The starting design is a 67-residue helical minibinder, modelled with its second and third helices lying against the GrdX protein of Aminobacterium (possibly just one domain of it). Every effect on binding described here, like every structure, is a computer prediction rather than a measurement.

Target sequence: MGRMLLVTNNRTLCKRVKNVELVEGTSFDVLVCVRNYIHKGWSLLTHPLYGNLRPYQHPFRSILLQVPSGALPRNVDTYSLELIENAISIYDSCKERILLVSSLTDEMIDDYSFLDKELIKESLEKYSMFLSAHE

Starting binder: QDDEEEEKEELKEIIYRKLRELLDGNDDDDGDDYEDFLSALLYLLENRDISPEVAIRLFRIFMRRFQ

In silico complex, binder last:
Amino acid sequence: MGRMLLVTNNRTLCKRVKNVELVEGTSFDVLVCVRNYIHKGWSLLTHPLYGNLRPYQHPFRSILLQVPSGALPRNVDTYSLELIENAISIYDSCKERILLVSSLTDEMIDDYSFLDKELIKESLEKYSMFLSAHE
Amino acid sequence: QDDEEEEKEELKEIIYRKLRELLDGNDDDDGDDYEDFLSALLYLLENRDISPEVAIRLFRIFMRRFQ
């Protein structure tokens, strides 16, 4: 069975998930972090542009990855690489407009965090990524 | 059973009306961004099976962004 990882900048969601890489930064920084994991042999389990939301329409990005169990070296998943490079290109074209969490009120952060969780909830449930209890 | 569906449809109608009012307000300073946001919001409301709570939060986000 392969190992799974959620890469996200959503601190609220991070507290509810078993295996997470919390990225300090923007949604663009999350995509870059995901690309690094793909070069280490990880594959995308979720589309990096899920939800049909543009870079300036929400501040969070949460992406689920899996790596095969077994001996090294691992092959790079070229399909995952194509998807993440396309997403990075789109975000880079809008880099100056990316929503910063630091520019949002607590209420907006709460609403955006909830939305982010709801958009990826089915994937996290499918792969049993939620912690059994929170708080 | 049908209460949840009806409540969801009522909320969608309120949100749609508010979005239309914002466009009709002759607000030209954010044209492309405004249209993009409205299109994304309408897409989510029409093509995703979202709960009333999600719809309400989407509406709050929109109103705070473009008030």

The binder's second helix runs along a target loop, meeting N52, L53, Y56 and Q57, and reaches over to R97. Its third helix rests on a target helix that mixes acidic E107, D111 and E118 with hydrophobic M108, Y112, F114 and L115. Each mutant is compared with the parent sequence, meaning the best design so far, and all substitutions are in the binder.

What does R57L do to a position that packs against target D111 and F114 and forms a salt bridge with D111? The mutant underperforms in silico, and the model cannot place it reliably. A branched, greasy side chain may sit badly beside the acidic D111.

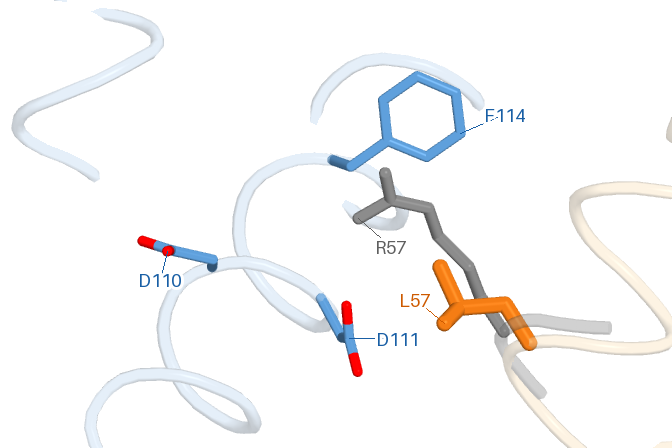
R57L beside target D110, D111 and F114, with the old side chain gray, the new one orange and target residues blue. Only one of the repeated predictions is pictured each time, with dashes for its possible hydrogen bonds; the discussion ignores those that don't recur across predictions.

How does D33E+Y43H fare, given that D33 pairs with target R97 and Y43 rests on target N52? The predicted effect is positive, and this becomes the parent sequence. The longer E33 keeps the salt bridge and also reaches target Y56, while H43 makes no lasting contact. Extra reach may help, but either substitution could be responsible.

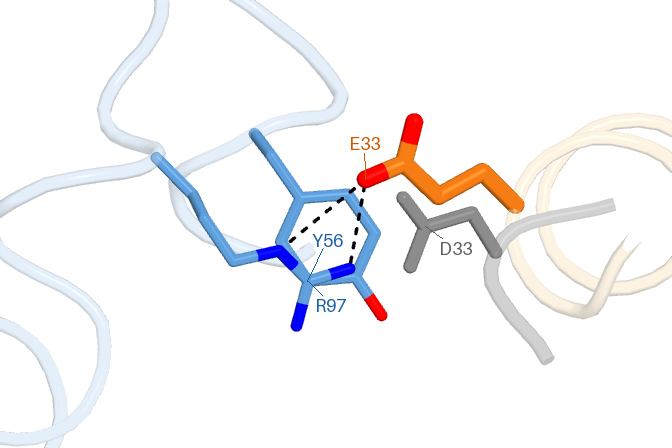
D33E with target Y56 and R97.

E53 lies against target F114, and R60 forms a salt bridge with target D111. What follows from E53R+R60L? The calculation strongly disfavors it and finds no dependable binding mode. Losing the charge pair is a plausible cause, although the charge reversal at 53 may contribute.

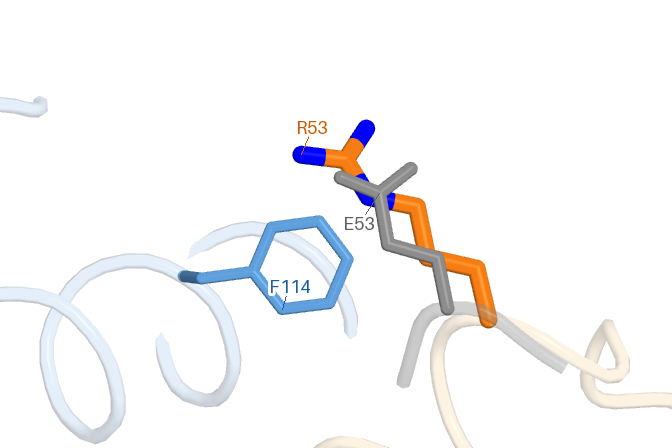
E53R with target F114.

Can glutamine, in R60Q, stand in for that arginine opposite D111? The mutant is less likely to bind, by the model. Q60 has no stable partner, the binder shifts, and its F37, E53 and R57 lose their packing on target Q57, F114 and D111, respectively. The salt bridge at 60 seems to help hold the whole arrangement.

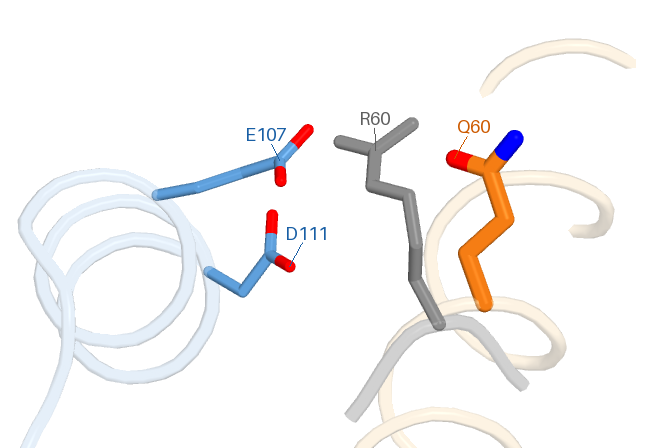
R60Q with target E107 and D111.

In the parent sequence, R57 pairs with target D110 and D111 and packs against D111 and F114. What happens with R57A? The predicted effect is neutral, so the parent sequence stays. A57 retains only the F114 contact. These salt bridges apparently add little, which suggests that leucine's trouble was its own bulk or shape.

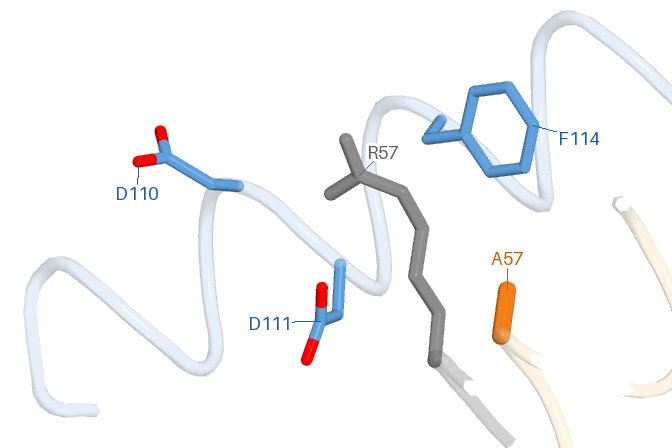
R57A with target D110, D111 and F114.

What about A40K+R48I+E53L? A40 grazes target L53 and Q57, R48 packs on target L119 and hydrogen-bonds to its backbone, and E53 touches F114. The combination is expected to hurt badly, and no trustworthy complex emerges. Lysine may crowd the target loop, and isoleucine cannot supply the side-chain hydrogen bond, but the blame cannot be assigned.

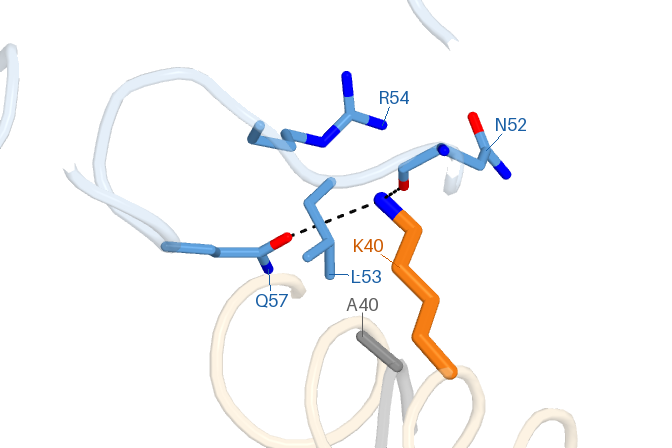
A40K with target N52, L53, R54 and Q57.

How does the binder respond to R57G+R60M, which replaces both arginines that pair with target D111? This mutant underperforms by a wide margin in silico, leaving its position on the target uncertain. Losing R60 probably matters, and glycine may also loosen the helix.

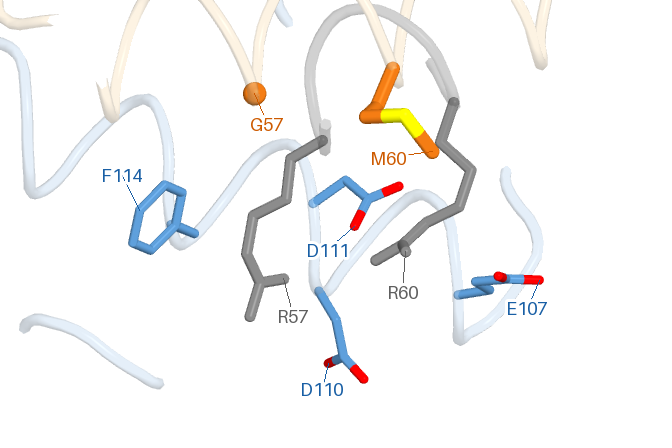
R57G+R60M with target E107, D110, D111 and F114.

L58 packs against target L115, so what does the larger ring of L58F bring? The predicted effect is negative. F58 still meets L115, and binder D36 even gains a salt bridge with target R54, so the contacts do not explain the result.

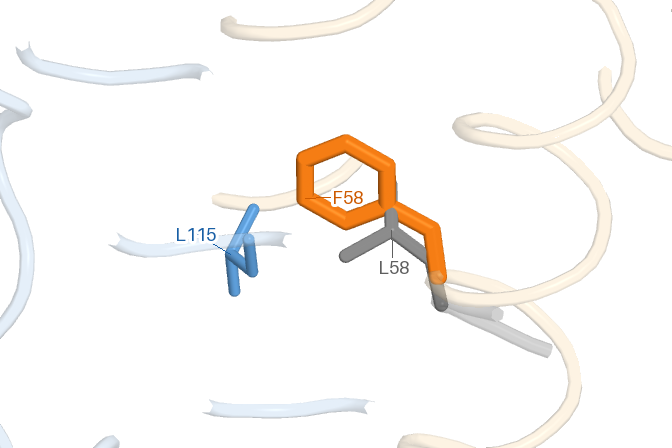
L58F with target L115.

What does A40H make of alanine's light contact with target L53 and Q57? The calculation disfavors it and settles on no convincing placement. A rigid ring may be hard to accommodate so close to the loop.

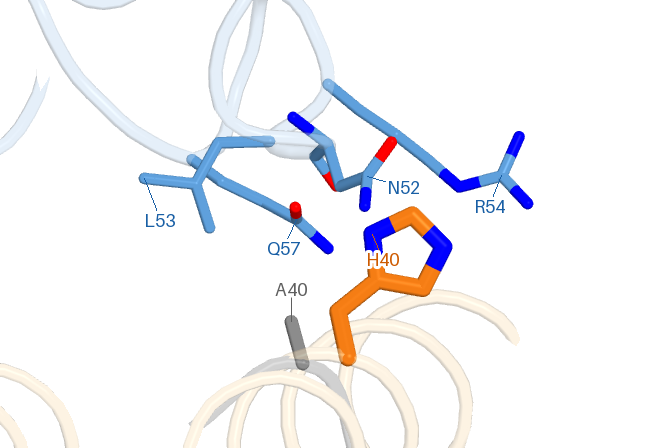
A40H with target N52, L53, R54 and Q57.

E33 contacts target Y56 and R97, D36 hydrogen-bonds to target Y56 and Q57, and R64 pairs with target E107 while touching M108. Where does E33L+D36I+R64K lead? By the model, it is far less likely to bind, and no reliable interface forms. Two hydrophobic side chains cannot reproduce the acids' polar bonds, a likely cost, though lysine's share is unknown.

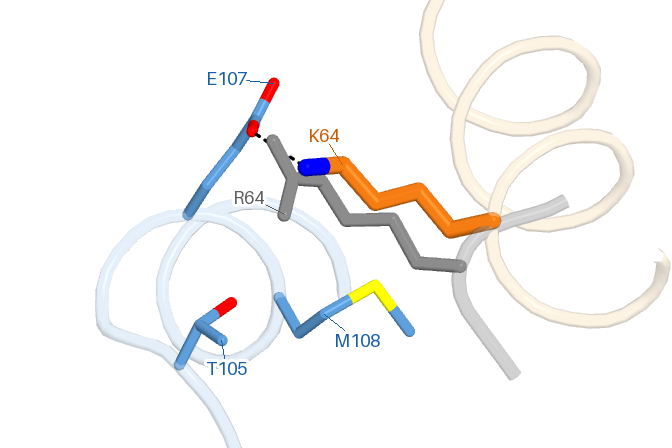
R64K with target T105, E107 and M108.

V54 packs against target F114 and E118. What if V54G removes its side chain? The mutant greatly outperforms the parent sequence in silico and takes its place. G54 only brushes those residues, but binder D49 and S51 gain backbone hydrogen bonds with target K121 and E118, and binder L44 packs on target L53. The E33 contact with Y56 and the L58 contact with L115 disappear. Valine may have been a wedge, keeping the neighbouring binder loop away from the target helix.

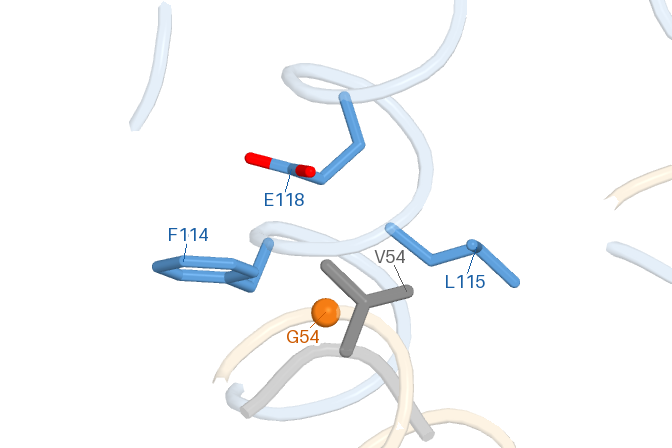
V54G with target F114, L115 and E118.

On this background, how does E53L+R60L go, with E53 still against F114 and R60 still paired with D111? It is expected to hurt. L53 of the binder keeps the F114 contact, but L60 scarcely reaches D111, and R48 loses its hydrogen bond to the L119 backbone. The missing charge at 60 is again the likeliest suspect.

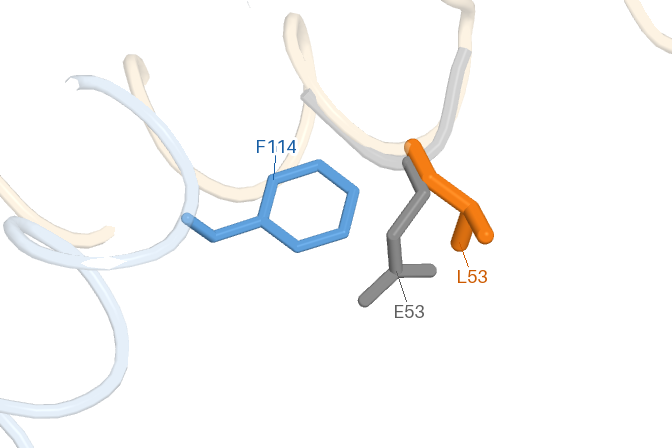
E53L with target F114.

Does F37L+R60N, which alters the ring resting on target Q57 along with the partner of D111, change the prediction? It does, and the effect is negative. L37 still packs on Q57 and L58 regains L115, but N60 hardly touches D111. Asparagine is probably too short, besides being uncharged, although F37L is not tested separately.

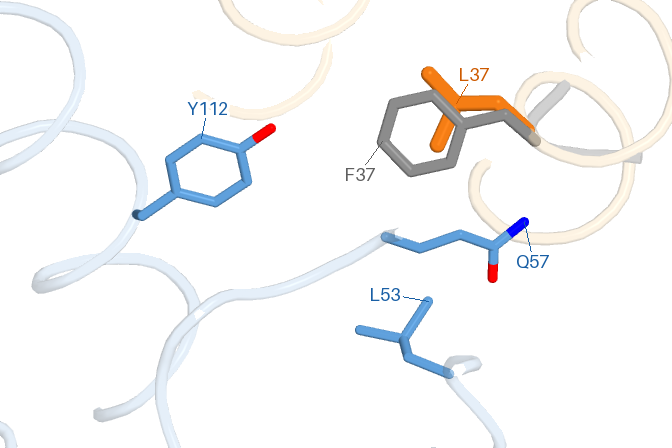
F37L with target L53, Q57 and Y112.

A40 sits lightly against target L53 and Q57, R48 bonds to the L119 backbone, and R57 engages D110, D111 and F114. What comes of A40N+R48Y+R57A? The calculation favors it, making it the parent sequence. N40 hydrogen-bonds to target Q57 and to both the backbone and side chain of N52. Y48 bonds to the target G51 backbone and packs on G51 and L119, while A57 rests on D111. Binder D36 adds contacts with R54 and Q57, and H43 meets N52. Since R57A alone was neutral earlier, the gain plausibly comes from N40, Y48 or both fastening the target loop.

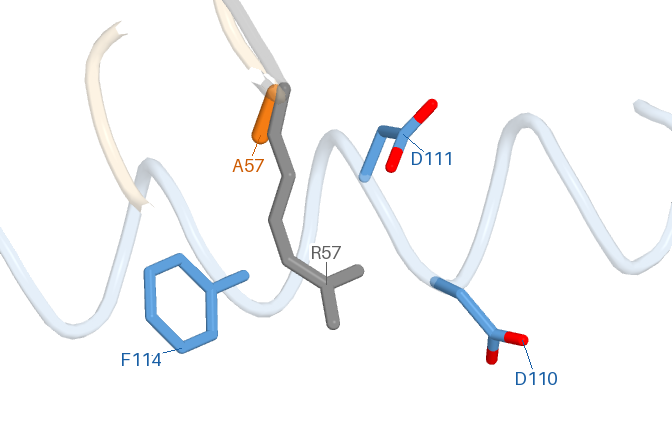
R57A with target D110, D111 and F114.

I50, in the binder loop, skims target L115, E118 and L119. What difference does I50L make? The mutant performs about the same in silico and is not kept. L50 packs on L115, but trading one similar hydrophobic side chain for another seems to matter little here.

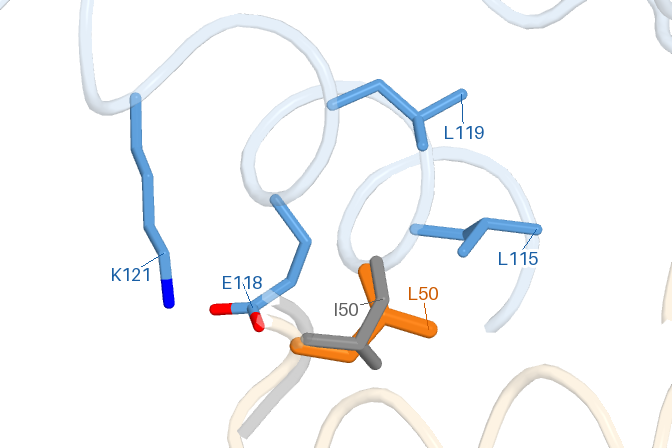
I50L with target L115, E118, L119 and K121.

N40 bonds to target N52 and Q57, R64 now packs on E107 and pairs with D111, and R65 bonds to the backbone of target Y56. How does N40Q+R64P+R65I compare? The predicted effect is strongly negative. Q40 keeps the bond to the N52 backbone and packs on N52 and L53, but loses the other hydrogen bonds, while P64 and I65 find no steady partners. D36 and H43 give up their recent gains, and binder D49 packs on K121 but comes close to the like-charged target E122. Proline probably distorts the helix too, though no single substitution can be blamed.

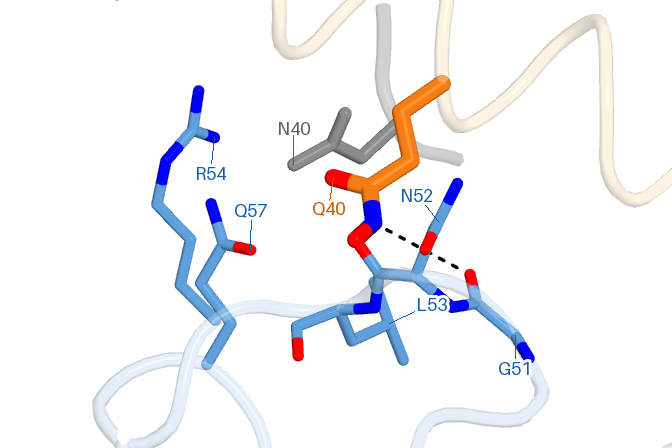
N40Q with target G51, N52, L53, R54 and Q57.

The best design overall is therefore D33E+A40N+Y43H+R48Y+V54G+R57A, which far outperforms the starting design in silico and has a confidently modelled interface.

Final binder: QDDEEEEKEELKEIIYRKLRELLDGNDDDDGDEYEDFLSNLLHLLENYDISPEGAIALFRIFMRRFQ

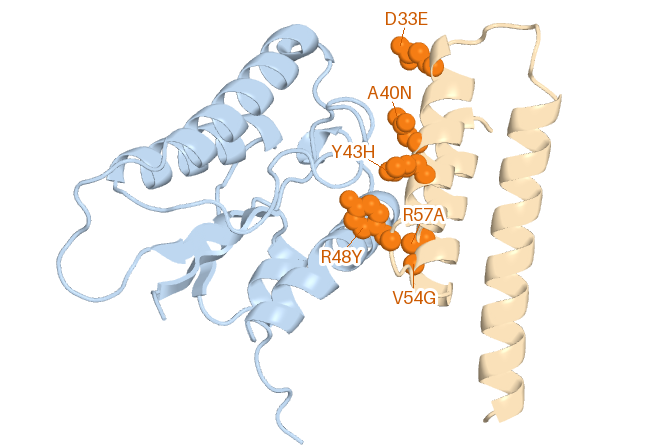
The final complex, with the target pale blue, the binder pale orange and side chains that differ from the start as orange spheres.

Against the target helix, the predictions favor arginine at binder position 60 to pair with D111, since every mutant replacing it fares worse. They strongly favor glycine at 54, which appears to let binder D49 and S51 bond with target K121 and E118. Alanine suffices at 57. Hydrophobic L44, L58 and I61 of the binder cover target L115 and its neighbours, with R64 and R65 making polar contacts at the helix end.

Around the target loop, the favored design offers acids at 33 and 36 for R97 and R54, a compact hydrogen-bonding asparagine at 40 for N52 and Q57, and tyrosine at 48 across G51 and L119, although these choices were only tested in combinations. The predictions argue against leucine at 57, phenylalanine at 58, histidine at 40, and combinations that strip polar anchors from the ends of the interface.